Interviewer: The target is a bacterial SMc04008-like domain-containing protein, with this sequence: MTDTRTELEAAVFRRLVQHLRDRPEVQNIDLMNLAGFCRNCLSNWYADAAAEKGEPIDKEAARELVYGMPYAEWKARHQTEATPEQQAAFAAKQAAAHKA

The starting minibinder is: SAFLDAFYHALNEDIRRFMRDEHERILARRRAEGLSVSEAAVEADLERAARAYLRDNFNFPPQ

Modelled complex:
Amino acid sequence: MTDTRTELEAAVFRRLVQHLRDRPEVQNIDLMNLAGFCRNCLSNWYADAAAEKGEPIDKEAARELVYGMPYAEWKARHQTEATPEQQAAFAAKQAAAHKA
Amino acid sequence: SAFLDAFYHALNEDIRRFMRDEHERILARRRAEGLSVSEAAVEADLERAARAYLRDNFNFPPQ
Repeated sequence: MTDTRTELEAAVFRRLVQHLRDRPEVQNIDLMNLAGFCRNCLSNWYADAAAEKGEPIDKEAARELVYGMPYAEWKARHQTEATPEQQAAFAAKQAAAHKA
Repeated sequence: SAFLDAFYHALNEDIRRFMRDEHERILARRRAEGLSVSEAAVEADLERAARAYLRDNFNFPPQ
């Protein structure tokens, strides 16, 4: 409704994205296990919002908006193989959710 | 399977949506190609898709 609130929310989002870009060593699996979302979720939510406004964007374009580079490049440069501990934490989080 | 159940009931909405969309896609593809749509055949495709999701999003090792 007011342009000011929208502008503030956009500024916070840009800062969040930059904060994540500045910490590329933080793995998506760790974010997911900790907070239930990761960088790819932000890109999906952006693409969802674009589609809701009648201006859908390509999934890879949304990823570039969040990562600041093509996702394949970010993976090659920064993403490490998930450890057994990270895999087990993921499985445990999903099992707990299933019971709820 | 327990593995697939975890995806369908994941806390993260993006993961749950992935599984529902993939299930629909697998059924449509199998019908278009004249392949079996038995529960076992569809589950095998779903497990492959779920494992590919984990590799792409989180770099889980191959099985």

Designer: All structures and binding changes here come from a prediction model's assessment of each variant, and none is measured.

Interviewer: The first mutant changes the binder's A to E at position 10, D to W at 56, F to K at 58 and F to L at 60. What happens?

Designer: The predicted effect is strongly negative, and the model cannot place the binder reliably. In the starting design, F58 sits against target N28, I29, M32 and F90, while D56 forms salt bridges with target R63 and K75. Putting a charge in that largely hydrophobic patch and removing one from the salt bridges could both be costly.

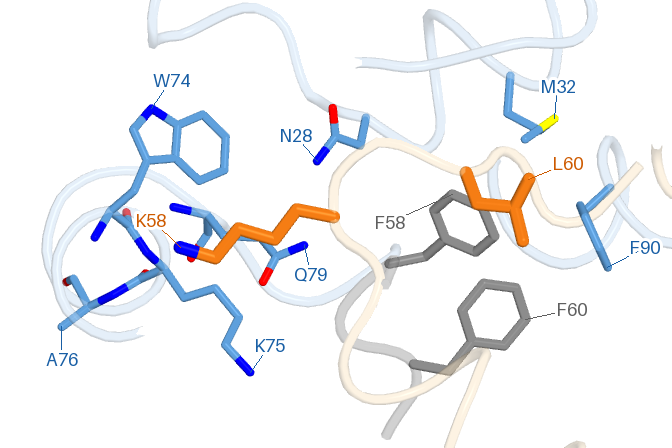
Binder F to K at 58 and F to L at 60, overlaid on the earlier pose near target N28, M32 and F90, with old side chains gray, new ones orange and target residues blue. The close-ups each come from a single predicted structure, whose polar contacts are dashed; only those that persist from model to model count as bonds in the text.

Interviewer: What about H to L at position 9, F to Y at 58 and F to V at 60?

Designer: Negative in the prediction, so the starting design remains the incumbent. Binder L9 still meets target H98, and Y58 keeps the same neighbors. But where F60 reaches target I29, A82, Q87 and F90, valine reaches only Q87, and binder P61 loses Q87. Valine may be too short for this loop position.

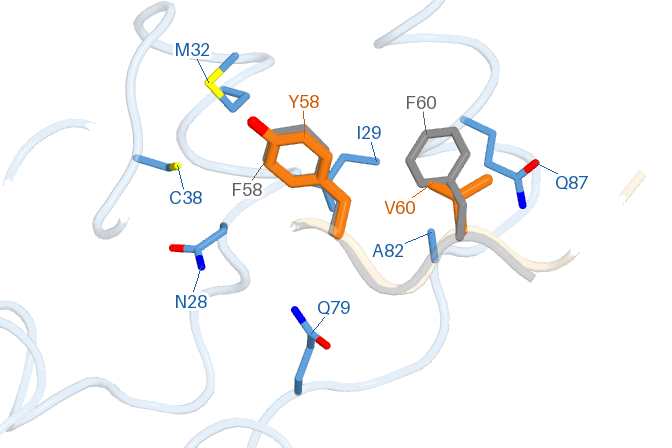
Binder F to Y at 58 and F to V at 60, with target I29, M32, A82 and Q87.

Interviewer: And F to H at position 58, N to S at 59 and F to W at 60?

Designer: The predicted effect is large and negative. No dependable complex emerges, so I can only reason from the incumbent, where this stretch lies against target I29, M32 and the Q79 to A82 loop. Histidine is more polar than phenylalanine and tryptophan is bulkier, and either might fit poorly.

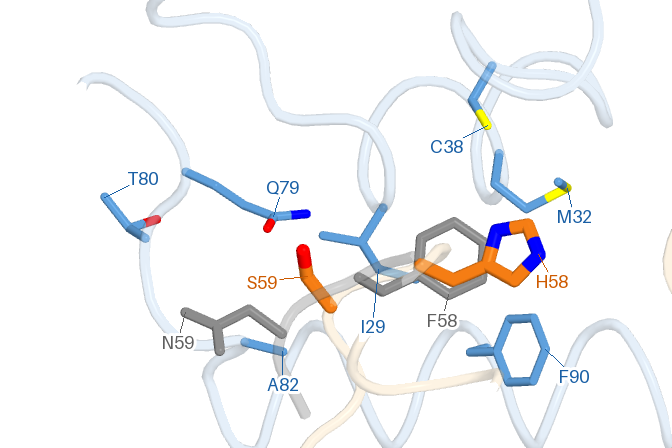
Binder F to H at 58 and N to S at 59, overlaid on the earlier pose near target M32, T80 and F90.

Interviewer: How about D to K at position 5, D to E at 14 and F to K at 58?

Designer: Strongly negative, with the predicted binding mode left uncertain. Binder D5 only grazes target H98, but D14 hydrogen-bonds to target N44 and W45, and a longer side chain might disturb that. Lysine again replaces a hydrophobic ring at 58.

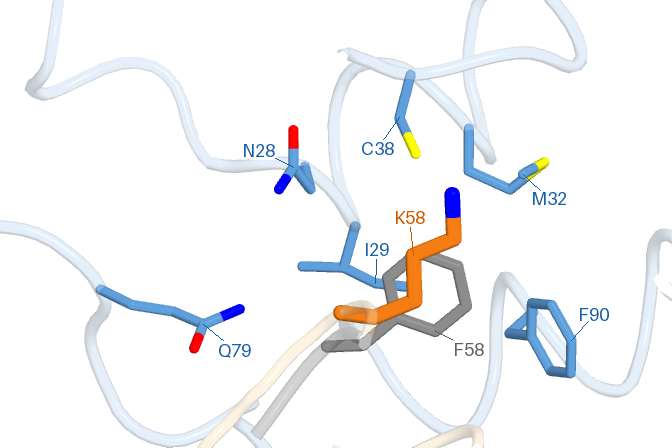
Binder F to K at 58, overlaid on the earlier pose near target I29, M32 and F90.

Interviewer: Take I to K at position 15, L to V at 54, N to S at 57 and F to P at 58.

Designer: The model gives a large negative effect and no trustworthy placement. Binder I15, L54 and F58 ordinarily gather around target F90, and N57 hydrogen-bonds to target N40. These mutations probably strip that hydrophobic cover, and proline may also distort the end of the binder's third helix.

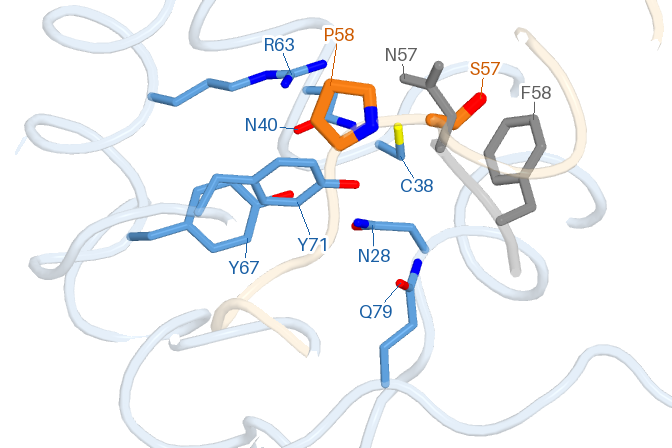
Binder F to P at 58 and N to S at 57, overlaid on the earlier pose near target N28, N40 and Q79.

Interviewer: What comes of H to K at position 9, A to K at 10, R to H at 17 and F to L at 60?

Designer: A sharply negative predicted effect, again without a reliable structure. Binder R17, on the second helix, pairs with target D48. Histidine is shorter and mostly uncharged, so it is unlikely to sustain that salt bridge, though the other mutations may contribute.

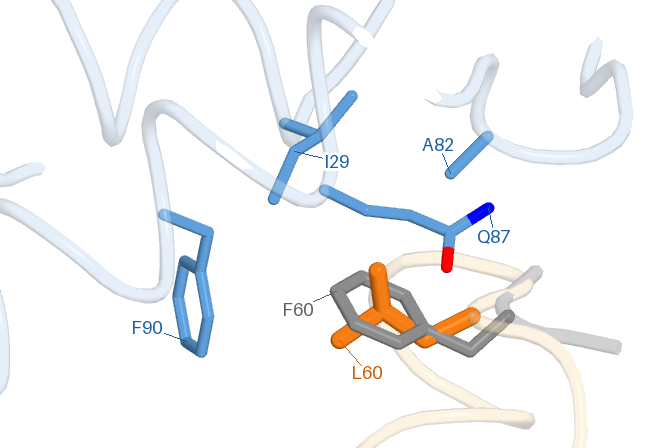
Binder F to L at 60, with target I29, A82, Q87 and F90.

Interviewer: Suppose we take R to Y at position 17, D to M at 56, F to M at 60 and P to F at 61.

Designer: The prediction is strongly negative, and the docking is unresolved. The binder gives up the charges that pair with target D48, R63 and K75, a plausible cause. It also loses the rigid proline beside target E81 and Q87.

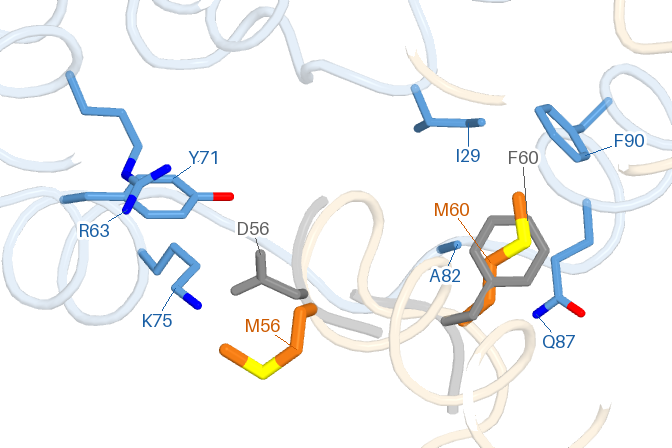
Binder F to M at 60 and D to M at 56, with target R63, K75 and F90.

Interviewer: How do L to P at position 11, N to S at 12 and N to G at 59 fare?

Designer: Their predicted effect is positive, and this mutant becomes the incumbent. Binder P11 touches target Q94 as well as A97. S12 stays against target M32 but loses the hydrogen bond to G36. G59 gives up the asparagine's contacts, keeps the backbone bond to target A82 and adds one to Q79, as does binder D56. Glycine's flexibility may help the backbones meet, but its share of the gain is unknown.

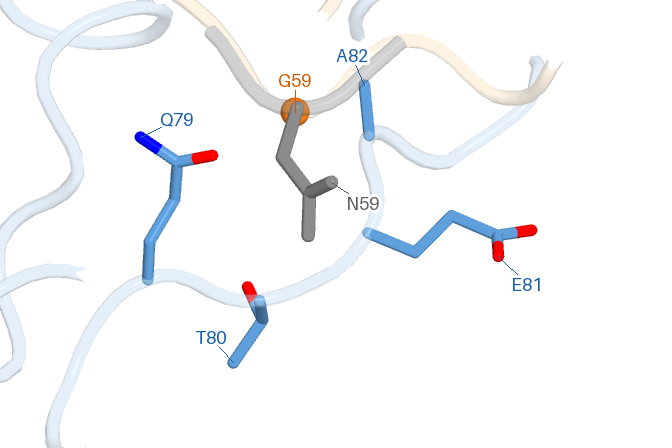
Binder N to G at 59, with target Q79, T80, E81 and A82.

Interviewer: On that background, what about F to W at position 7, D to E at 14, F to Y at 58 and F to L at 60?

Designer: The computed effect is strongly negative. Locally little looks amiss: binder W7 gains target F90, E14 keeps its hydrogen bonds and Y58 adds target C38. However, L60 loses target A82, H9 leaves target H98, and D56 loses its bonds to target R63 and Y71. The larger side chains may shift the whole binder.

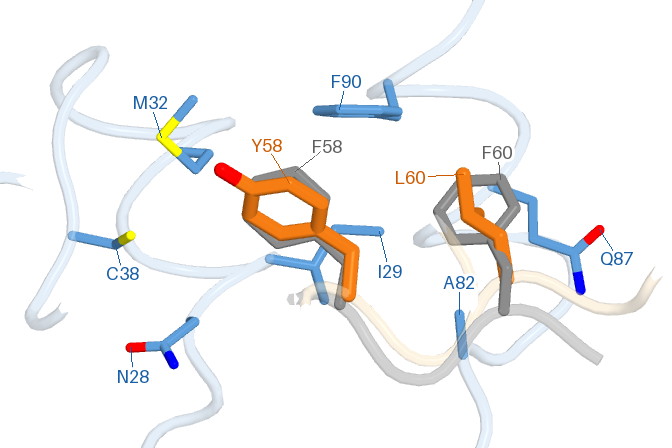
Binder F to Y at 58 and F to L at 60, with target M32, C38, Q87 and F90.

Interviewer: And A to M at position 6, D to Q at 14, F to W at 58 and F to Y at 60?

Designer: That has a large negative predicted effect. Binder Q14 bonds to the backbone of target C41 instead of N44 and W45, suggesting that a neutral amide substitutes poorly for aspartate. M6 gains target A95, but the bigger rings find no new partners, S12 loses target M32 and G59 loses its bond to target Q79.

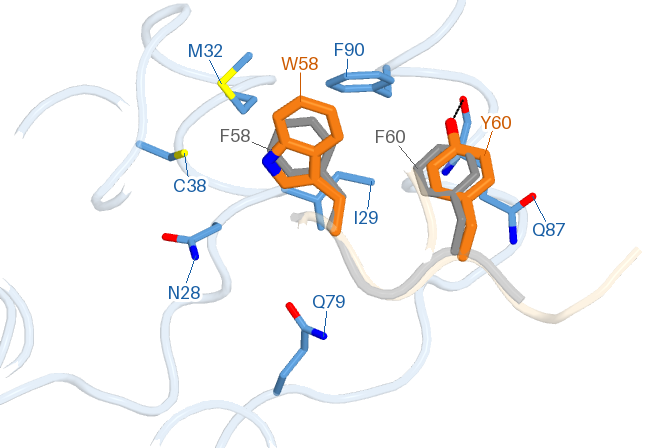
Binder F to W at 58 and F to Y at 60, with target I29, M32, Q87 and F90.

Interviewer: What follows from A to F at position 10, P to A at 11, I to M at 15 and R to D at 17?

Designer: A strongly negative effect, with no credible complex predicted. Aspartate at binder position 17 would face target D48, likely turning attraction into repulsion. The loop beside target Q94 and A97 also gains a bulky ring and loses its stiffening proline.

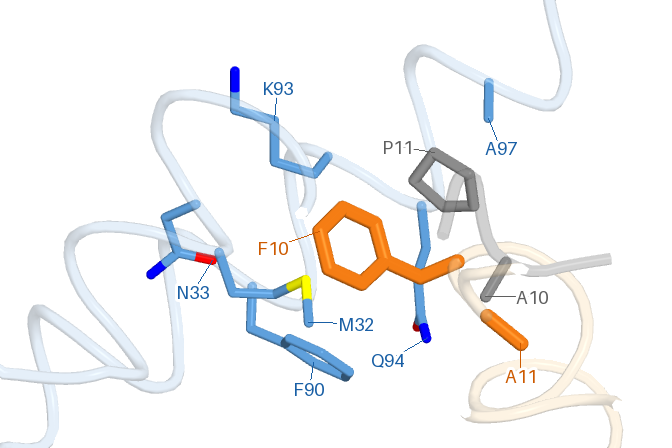
Binder A to F at 10 and P to A at 11, with target F90, Q94 and A97.

Interviewer: Consider S to I at position 12, L to Q at 54, D to Y at 56 and F to I at 60.

Designer: The modelled effect is heavily negative. Binder Y56 still hydrogen-bonds to target R63 and rests against Y71 and K75, but the salt bridges are gone. Q54 scarcely reaches target F90, and I15 loses it. I12 moves from target M32 to F37 and C41, while I60 trades target A82 for I29. I suspect the lost charge pairing and the reduced cover of F90.

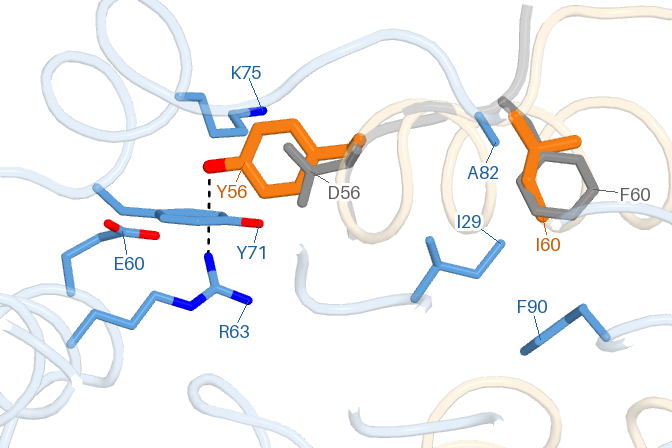
Binder D to Y at 56 and F to I at 60, with target I29, R63, K75 and F90.

Interviewer: What about F to H at position 7, D to L at 14, R to N at 17 and G to M at 59?

Designer: Strongly negative, and the predicted arrangement is unreliable. Leucine's side chain cannot hydrogen-bond to target N44 or W45, and asparagine cannot form a salt bridge with target D48. Methionine may also hinder the close backbone approach to target Q79.

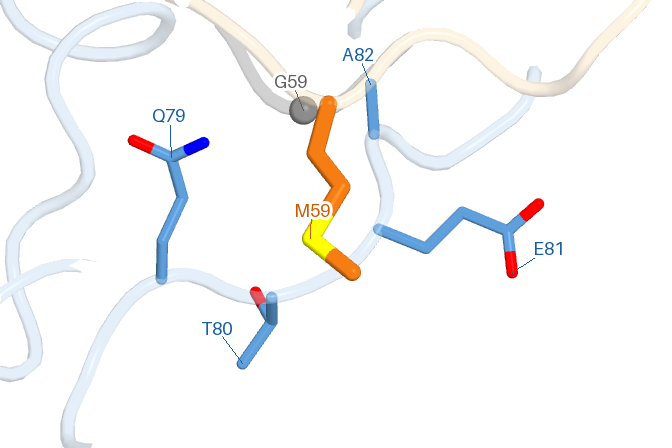
Binder G to M at 59, with target Q79, T80, E81 and A82.

Interviewer: And A to T at position 6, A to S at 10, H to R at 23 and F to I at 60?

Designer: Here the predicted effect is positive, and all these mutations carry forward. Both binder alanines only skim target Q94, whereas T6 rests against it and S10 hydrogen-bonds to it. I60 contacts target I29, Q87 and F90, and position 23 has no consistent partner before or after. D14 loses its bond to target N44. Since I60 also appears in a much poorer mutant, it does not ensure a gain.

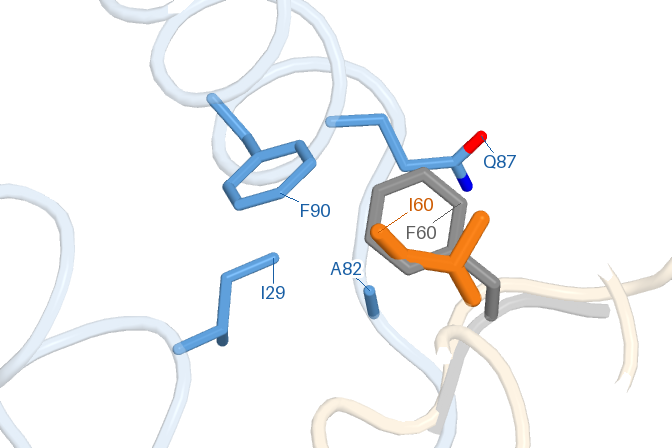
Binder F to I at 60, with target I29, A82, Q87 and F90.

Interviewer: From there, how about T to F at position 6, F to Q at 7, R to Y at 55 and F to V at 58?

Designer: The effect comes out strongly negative in the model. Binder F6 spreads over target Q94, A95 and H98, Q7 bonds to Q94, and Y55 makes a backbone bond to target Q79. Yet Q7 leaves target F90, V58 loses both M32 and F90, and S12 loses M32. The new contacts apparently cannot replace that hydrophobic burial.

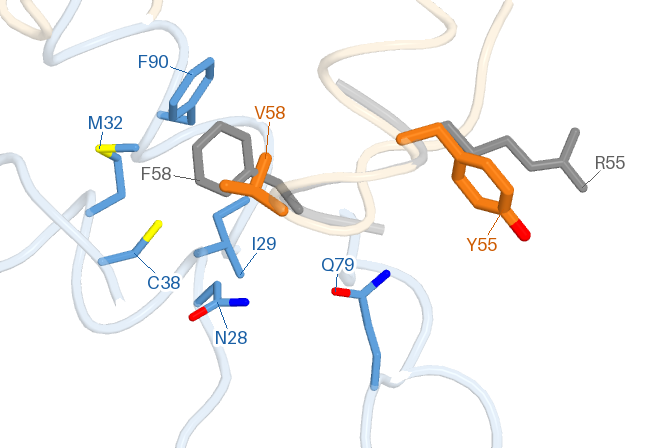
Binder F to V at 58 and R to Y at 55, with target I29, M32, Q79 and F90.

Interviewer: What of F to W at position 58, G to I at 59 and P to I at 61?

Designer: A large negative effect is predicted, and the model settles on no convincing complex. Tryptophan may crowd the site by target I29 and M32. Branched isoleucine may restrict the backbone where G59 bonds to target Q79 and A82.

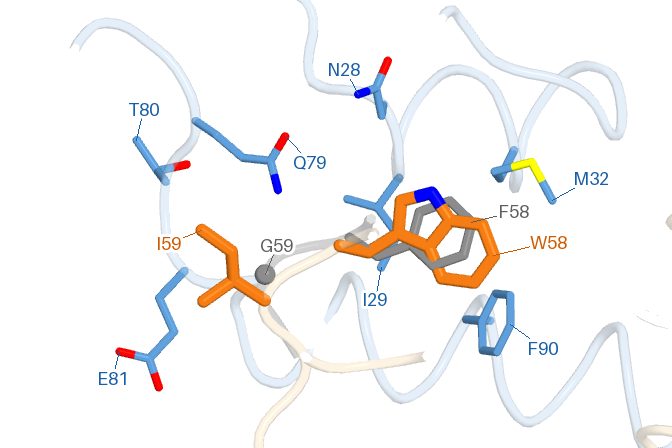
Binder F to W at 58 and G to I at 59, with target I29, M32, Q79 and F90.

Interviewer: Take T to N at position 6, F to L at 7, R to K at 17 and D to E at 21.

Designer: The predicted effect is positive, making this the incumbent. Binder N6 keeps target Q94, adds A95 and hydrogen-bonds to H98. L7 lets go of Q94 but stays on target F90. K17 preserves the salt bridge with target D48, and D14 regains its bond to target N44. Position 21 stays without a regular partner. The added hydrogen bonds are a plausible source of the gain.

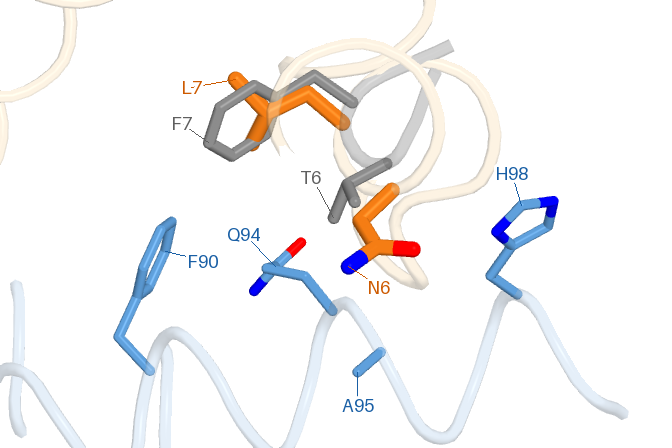
Binder T to N at 6 and F to L at 7, with target F90, Q94, A95 and H98.

Interviewer: And S to G at position 10, D to N at 14 and D to E at 56?

Designer: Negative, by the prediction, so the incumbent stands. Binder G10 loses the hydrogen bond to target Q94, and N14 loses those to target N44 and W45. E56 keeps the salt bridge with target K75 but not R63. Elsewhere, H9 and G59 lose bonds to target H98 and Q79. These polar sites seem sensitive to both charge and length.

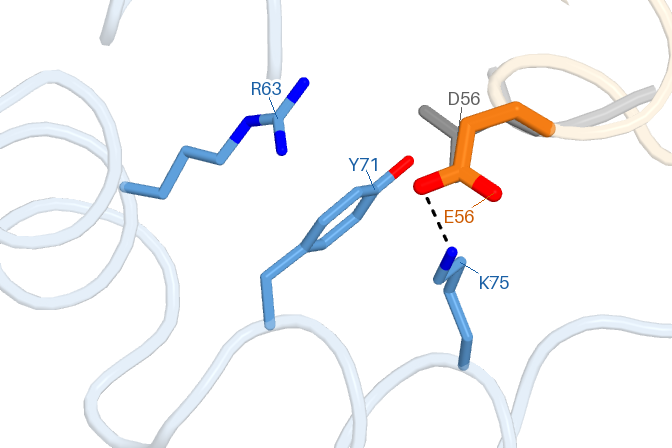
Binder D to E at 56, with target R63, Y71 and K75.

Interviewer: Which design is best overall?

Designer: The incumbent that introduces N6, L7, K17 and E21. Its modelled interface is confident, and its predicted gain over the start is large. Its sequence is: SAFLDNLYHSPSEDIRKFMREERERILARRRAEGLSVSEAAVEADLERAARAYLRDNFGIPPQ

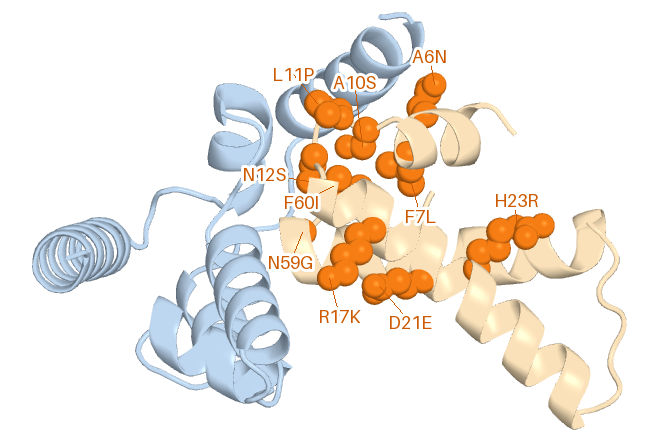
The whole final complex, with the target pale blue, the binder pale orange and side chains that differ from the start as orange spheres.

Interviewer: What does this target want from a binder?

Designer: The mutations all come in groups, so single-position preferences are inferences. The predictions favor hydrophobic cover of target I29, M32 and F90, centered on binder F58 and supported by L7, I15, L54 and I60. Every mutant replacing F58 fares worse, while position 60 accommodates isoleucine as well as phenylalanine.

Around that patch, they favor binder D14 against target N44 and W45, D56 against target R63 and K75, and lysine or arginine at 17 against target D48. Binder N57 bonds to target N40, G59 suits the backbone pairing with target Q79 and A82, and P61 rests by target E81 and Q87. Along target Q94 to H98, they favor the binder's polar N6, H9 and S10 beside a compact P11.

Avoid charged or polar replacements around target F90, bulky residues at binder position 59, altering either key aspartate, and removing the positive charge at 17.